# Designing a minibinder against a PTS EIIB type-2 domain

The surface that the binder covers is made of a loop rich in glycine and serine, the helix that follows it, and a neighbouring hydrophobic stretch. It belongs to a PTS EIIB type-2 domain-containing protein from Eubacteriales, and the sequence shown may be one domain of that protein. The binder is a helical minibinder of 93 residues.

Target sequence: MKRVIIACGSGIATSTIICNGVEKLLEEHGIAHQIVQCSLSEVASQTDNADLIVSSMPIGQDFGIPKVVGMAFLTGIGMEKVKEDILKALA

Starting binder: SSEREELLEIAREMISFYREFYERDPRAFERFFDVFGDNGSEEEKERILEEAGMEGYVEKFRRFMRRLRRLVRDNPELRREFDRLYFEVLARQ

Folding the sequences together gives this model.
């Protein structure tokens, strides 16, 4: 079971879009997962059992787990690389 | 359904808008989607568009957000369907 944090504070449609894009990718690859949505300030409290952070913008703080910027889920630009980075992080 | 077709139209407009925005000013695009809580009322997001030289797109942004909000308000099934359709449209690009 992989636990993925989605750190995005945008409006309802945007955060849901990134979340569902990640879920679709993980489902396509048969990766059992749990999604946790939170603000950046809440990320530190969520990382103890987390395997990956996907965020709408770069996070400078090091939490000891992989971080990926997920803006490609909104635009399609750089999507293949973002998907590859996510899959590598959860391997 | 006619709701599904409207959601598809909104998704196409939203994807087109986000791509043009990101290509014009990726830093303003990132500010638009700030991760610190639910920052930025719709008015603040419109101001960011103006700062990015996207002022001609403010009405388009208002229109598709208003349409989407109307359709998904109190209807979580349509909200989930919109997100799925969004990625179907994105994948065809």
């Amino acid at each position: 079971m992989k636990r993925v944090i989605i750190a995005c504070g945008s409006g309802i449609a945007t955060s849901t879009i990134i979340c569902n894009g990640v879920e679709k990718l993980l489902e396509e690859h048969g990766i059992a997962h749990q999604i946790v949505q939170c603000s950046l300030s809440e990320v530190a409290s969520q990382t103890d059992n987390a395997d990956l952070i996907v965020s709408s913008m770069p996070i400078g703080q090091d939490f000891g787990i992989p971080k990926v910027v997920g803006m490609a889920f909104l635009t399609g630009i750089g999507m293949e690389k973002v998907k590859e980075d996510i899959l590598k992080a959860l391997a | 359904s006619s709701e599904r077709e409207e959601l598809l139209e909104i998704a196409r407009e939203m994807i087109s808008f986000y791509r043009e925005f990101y290509e014009r000013d990726p830093r303003a695009f990132e500010r638009f989607f700030d991760v610190f809580g639910d920052n930025g009322s719709e008015e603040e997001k419109e101001r960011i568009l103006e700062e990015a030289g996207m002022e001609g797109y403010v009405e388009k942004f208002r229109r598709f957000m208003r349409r989407l909000r109307r359709l998904v308000r109190d209807n979580p099934e349509l909200r989930r369907e919109f997100d799925r359709l969004y990625f179907e449209v994105l994948a065809r690009q």

The loop runs from target Cys8 to Ala13, and the helix carries Thr14, Thr16, Ile17 and Asn20. The hydrophobic stretch extends from Met71 to Ile77, with Ser56, Met57 and Pro58 nearby. The binder initially meets this surface with helices 1, 2 and 5.

All structures and outcomes here come from computer prediction, and none from an assay. Edits always refer to the binder, and each mutant is compared with the template, meaning the best design so far.

1. E30D+Y86V is predicted to be harmless, with essentially no change. Binder Glu30 lies against target Met71, a contact the shorter aspartate does not keep. Binder Tyr86 packs on target Ile17 and Leu74 and hydrogen-bonds to the Leu74 backbone, whereas valine touches Thr75. The binder adopts a different pose, so this says little about whether the original pose can spare the tyrosine. The template stays.

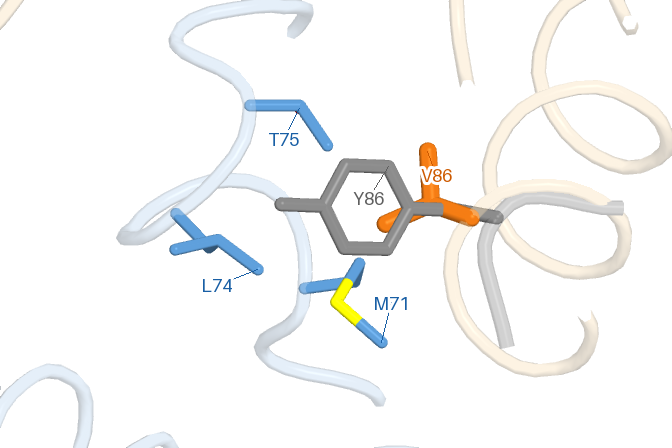
Y86V near target Met71, Leu74 and Thr75, with the old binder laid onto the new pose, the old side chain gray, the new one orange and target residues blue. Each close-up shows one of several predicted models, with close polar atoms joined by dashes; the text counts only contacts that most of the models share.

2. R19L+G37Q is predicted to be harmful. Arg19, in binder helix 1, hydrogen-bonds to the backbone of target Thr75, which a leucine side chain cannot do. Binder Gly37 only grazes target Gly9. The mutant cannot be placed reliably, and either edit could be responsible.

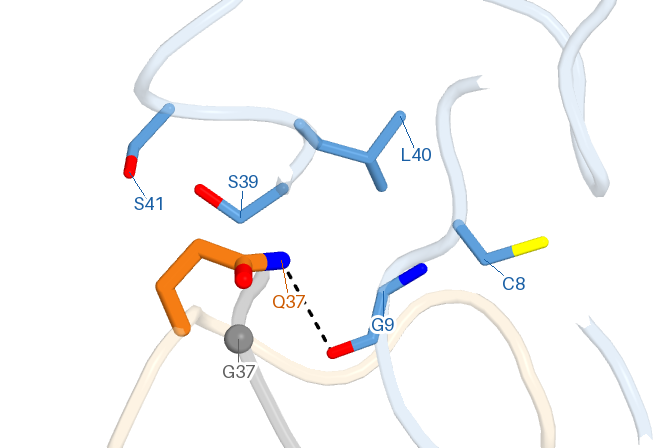
G37Q near target Cys8, Gly9 and Leu40.

3. E30V+D34Y+L90S is also predicted to be harmful. In the template, binder Glu30 touches target Met71, Asp34 makes a backbone hydrogen bond to target Gly9, and Leu90 rests on target Gly76. Tyrosine adds bulk beside the loop and serine removes hydrophobic surface, but without a dependable pose neither explanation can be checked.

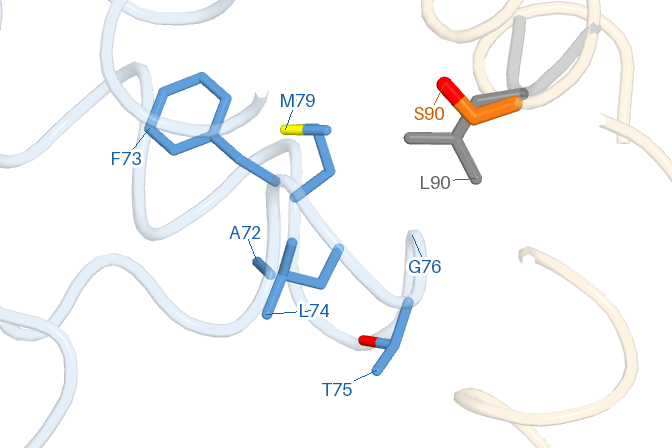
L90S near target Leu74, Thr75 and Gly76, with the mutant laid onto the template's pose.

4. For R19L+F33H, the prediction is harmful. Phe33, in binder helix 2, packs against target Ser10, Thr14 and Leu74. Histidine is smaller and more polar and may fill that space poorly, although the side-chain bond from binder Arg19 is removed too. No trustworthy pose emerges.

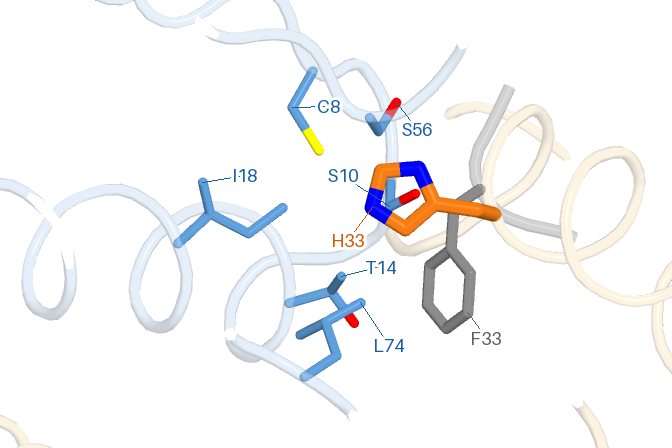
F33H near target Ser10, Thr14 and Leu74, with the mutant laid onto the template's pose.

5. D34A+L90V is predicted to be very helpful. Binder position 34 trades its backbone bond with target Gly9 for packing on Met57, while position 90 shifts from target Gly76 to Thr75. Small nonpolar side chains plausibly suit the methionine and the threonine's methyl group. Binder Phe87 also leaves target Ile17 and Asn20 and gains Lys24. The credit cannot be divided, and both edits enter the template.

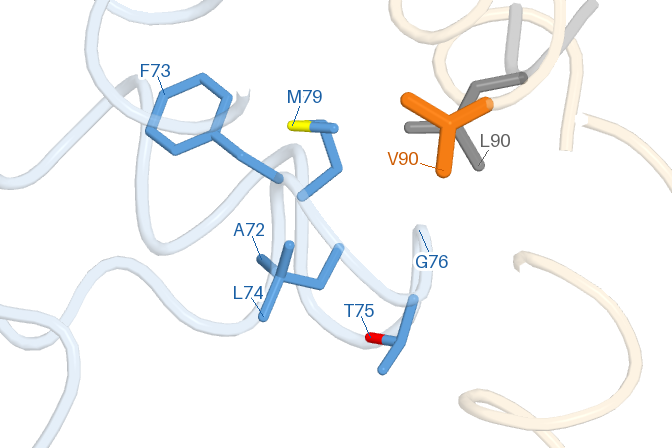
L90V near target Phe73, Thr75 and Gly76.

6. Y86R+F87M is predicted to be very harmful. It removes adjacent aromatic rings from binder helix 5: Tyr86, on target Ile17 and Leu74, and Phe87, on target Gly21, Lys24 and Phe73. A charge probably suits the Ile17 and Leu74 patch badly, though the mutant's pose is too uncertain to show this.

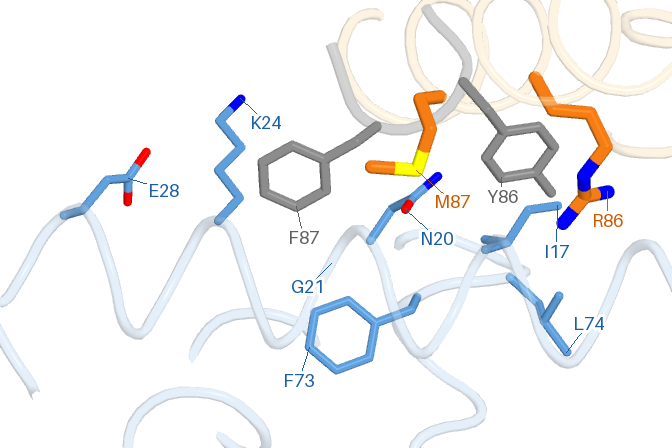
Y86R+F87M near target Ile17, Gly21, Lys24, Phe73 and Leu74.

7. F33W+Y86A+V90Q likewise comes out as very harmful in prediction. Binder Phe33 and Tyr86 both pack on target Leu74, and here one grows while the other loses its ring. Binder Val90, on target Thr75, becomes polar. Any of these changes could explain why no reliable pose is found.

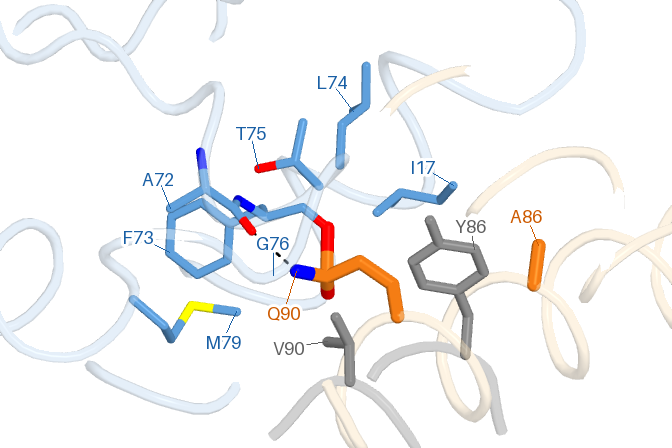
Y86A+V90Q near target Ile17, Leu74 and Thr75.

8. R79S+Y86I is predicted to be harmful, and the binder docks differently. Binder position 79 goes from brushing target Thr16 to brushing Ile77. Isoleucine at 86 meets target Met71 in place of Ile17 and Leu74, and has no hydroxyl for the backbone bond. As with valine, a branched aliphatic residue here accompanies a new pose, suggesting that the tyrosine helps fix the orientation.

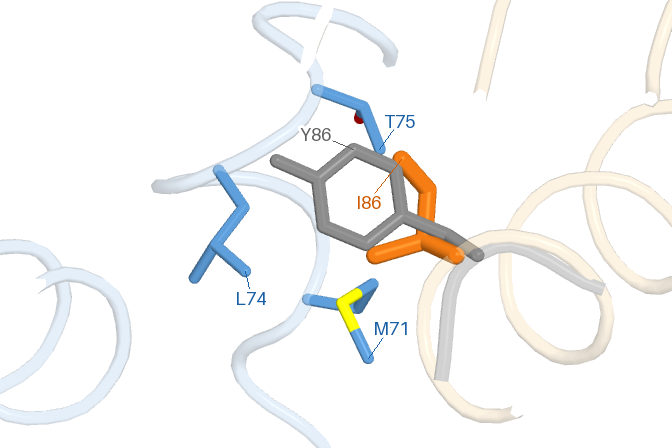
Y86I near target Met71, Leu74 and Thr75, with the old binder laid onto the new pose.

9. Y22R+E30A+F36W has a very harmful predicted effect. Binder Tyr22 covers target Thr75 and Ile77, Glu30 lies on target Pro58 and Met71, and Phe36 scarcely reaches target Ser10. Lost cover of nonpolar surface is a plausible cause, but the mutant has no credible pose to inspect.

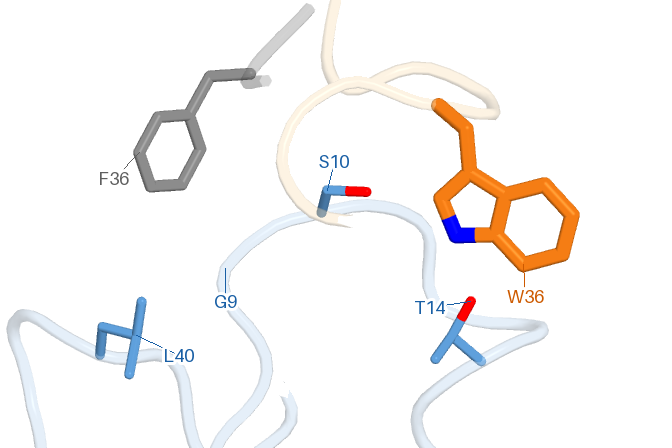
F36W near target Gly9, Ser10 and Thr14, with the mutant laid onto the template's pose.

10. R19K+E23Q+E30D is predicted to be very harmful, although each edit is chemically conservative. Binder Arg19 and Glu23 both lean on target Ile77, and the arginine bonds to the Thr75 backbone. Aspartate at 30 has less reach toward target Pro58 and Met71. The pose becomes unreliable, a reminder that similar side chains need not be interchangeable.

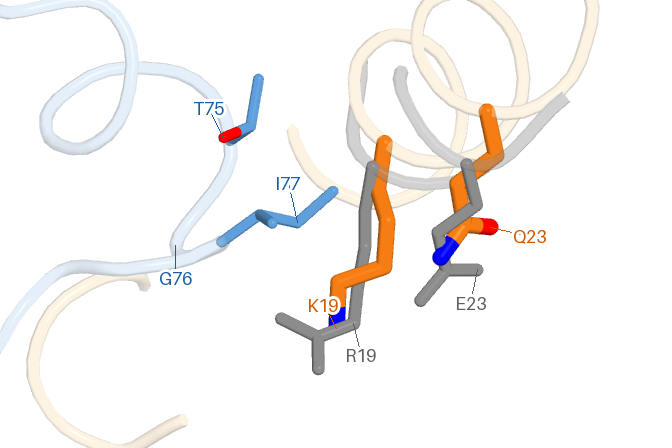
R19K+E23Q near target Thr75, Gly76 and Ile77.

11. With I15L+E30R, the predicted result is very harmful. Binder Ile15 makes only glancing contact with target Leu74 and Thr75, and position 30 reverses its charge beside target Pro58 and Met71. No convincing pose results, and the old contacts do not explain so large a loss.

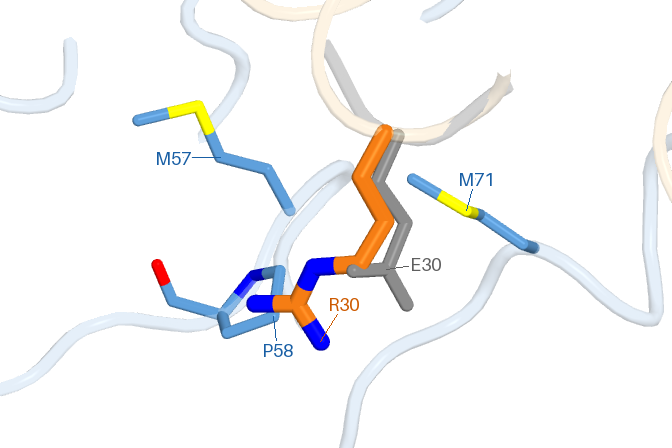
E30R near target Met57, Pro58 and Met71, with the mutant laid onto the template's pose.

12. Y18V+E30W is predicted to be harmful. Binder Val18 packs on target Thr75, which the tyrosine only skimmed, and Trp30 extends its position's contacts from target Pro58 and Met71 to Met57 and Val69. Elsewhere, binder Phe29 loses target Thr75, and Asp83 leaves target Asn20 for Ile17. Local gains may therefore come at the expense of the wider fit.

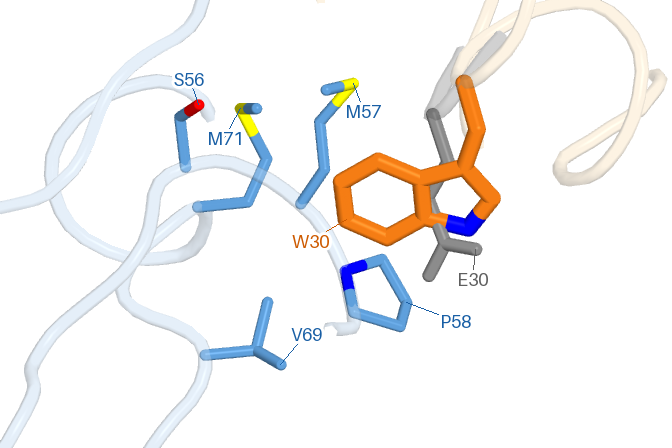
E30W near target Met57, Pro58, Val69 and Met71.

13. E30Y+G37E is predicted to be helpful. Binder Tyr30 covers target Met57, Pro58, Val69 and Met71, a nonpolar patch that should suit a ring better than a carboxylate. Binder Glu37 packs on target Gly9 and Leu40, where glycine had no stable contact. Tryptophan reached the same patch in a poorer mutant, so coverage alone does not explain the gain. Both edits are carried forward.

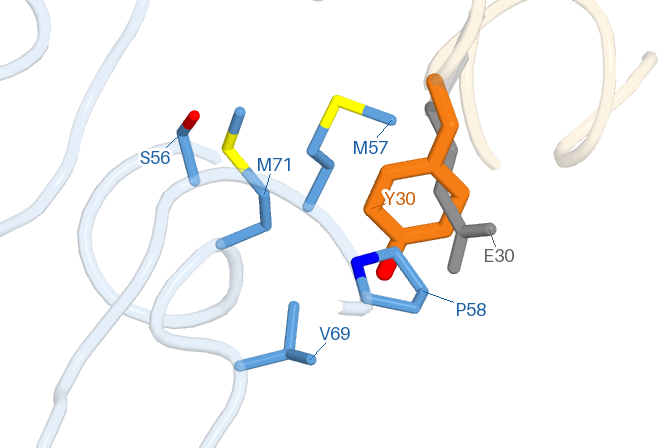
E30Y near target Met57, Pro58, Val69 and Met71.

14. I15F+Y18A is predicted to be helpful and becomes the template. Both old side chains in binder helix 1 merely graze target Leu74 and Thr75. Now Phe15 packs on Thr75 and Ala18 on Leu74, so redistributing bulk may seat the helix better. The gain comes even though binder Arg19 loses its bond to target Thr75, and binder Phe87 and Val90 leave target Phe73.

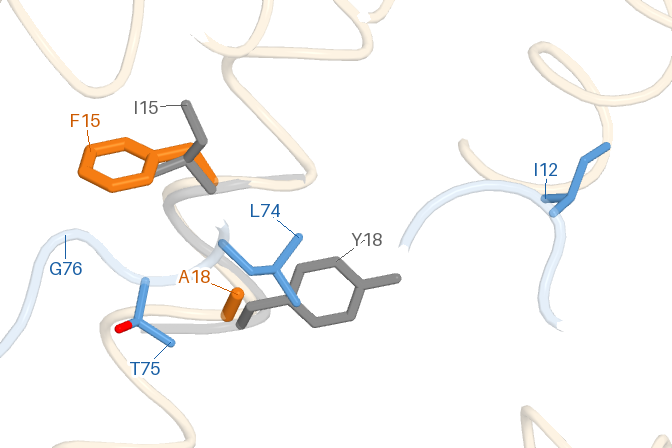
I15F+Y18A near target Leu74, Thr75 and Gly76.

15. E37D+D83V is predicted to be harmful. In the current template, binder Glu37 hydrogen-bonds with target Gly9, Ser10, Thr14 and Ser56, where backbone amides and hydroxyls suit a carboxylate. Aspartate, one carbon shorter, keeps only the packing on Gly9. Binder Val83 still touches target Thr16 and Asn20 but lacks the bond that Asp83 makes to Thr16. Lost hydrogen bonds at either site probably explain the decline.

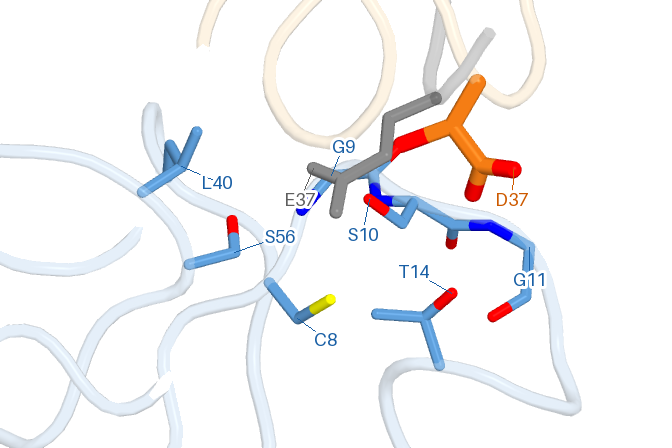
E37D near target Gly9, Ser10, Thr14 and Ser56.

16. Prediction finds D38E+R79L+F87L helpful. Binder position 38 has no lasting target contact before or after. Leu79 packs on target Ala13, where arginine touched Ile12. Leu87 keeps target Gly21, gives up Lys24 and gains Ile17, Asn20 and Phe73, suggesting a snugger fit for helix 5. Binder Phe36 and Phe82 also pick up target Thr14 and Ala13 respectively, and Asp83 bonds to target Asn20. All three edits are kept.

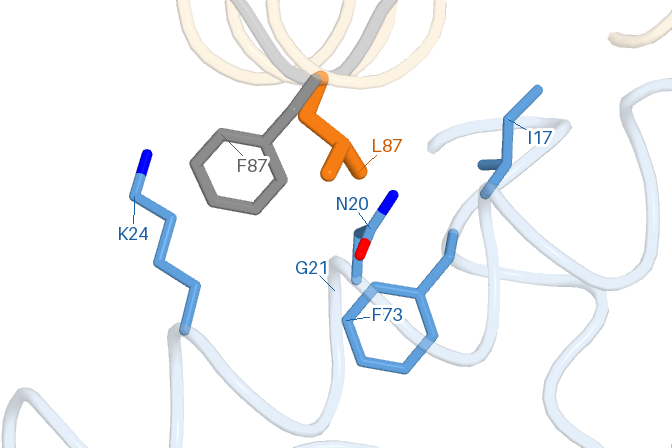
F87L near target Ile17, Asn20, Gly21, Lys24 and Phe73.

17. A18L+R80F is predicted to be very harmful. Binder Leu18 only brushes target Leu74, on which alanine packed, perhaps because the larger side chain fits poorly. Phenylalanine cannot replace binder Arg80's hydrogen bond to target Asn20 or its salt bridge with target Glu23. Binder Phe36 also loses target Gly11 and Thr14, and Asn39 loses its bond to target Ser10. The template stays.

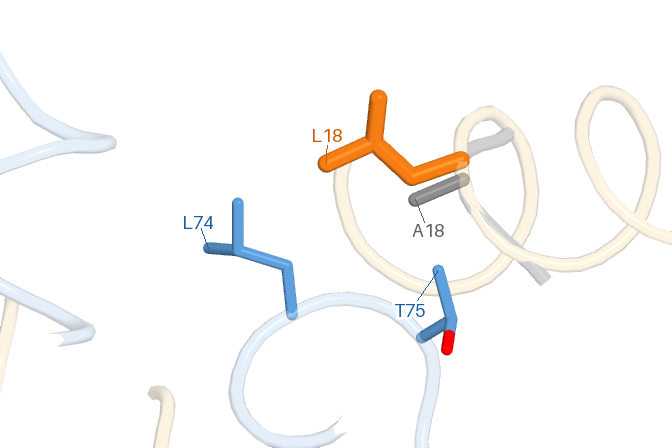
A18L near target Leu74 and Thr75.

The best design is mutant 16, which carries I15F+Y18A+E30Y+D34A+G37E+D38E+R79L+F87L+L90V. It is predicted to be a large improvement on the start, and its interface is modelled with confidence.

Final binder: SSEREELLEIAREMFSFAREFYERDPRAFYRFFAVFEENGSEEEKERILEEAGMEGYVEKFRRFMRRLRRLVRDNPELLREFDRLYLEVVARQ

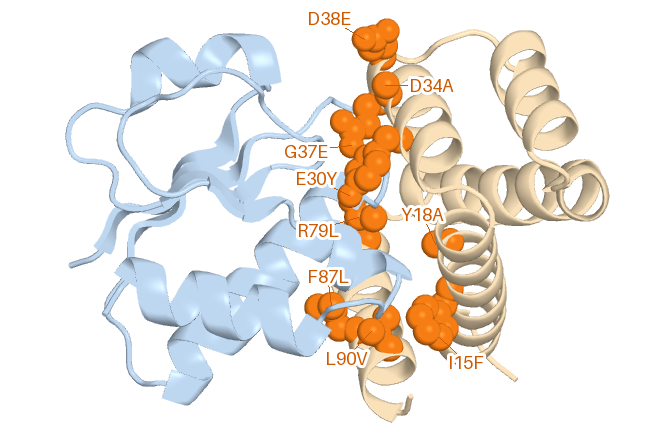
The whole final complex, with the target pale blue, the binder pale orange and side chains that differ from the start as orange spheres.

The predictions favor broad nonpolar cover of the target's Met71 to Ile77 stretch. Binder Phe15, Tyr22, Phe29 and Phe33 supply rings, with a small Ala18 against target Leu74, while binder Tyr30 spans the patch around target Met57 and Pro58. In helix 5, binder Tyr86 both packs on target Leu74 and bonds to its backbone, and leucines at 79 and 87 fit against target Ala13 and the Ile17 to Gly21 surface.

The polar parts of the target appear to want partners with the right reach: binder Glu37 at the Gly9 and Ser10 loop, Asp83 at target Thr16 and Asn20, and Arg80 at target Asn20 and Glu23. The predictions argue against shortening Glu37, making positions 80 or 83 hydrophobic, enlarging Ala18, or replacing Phe33 or Tyr86. Because every mutant combines edits, these preferences for individual positions remain inferences.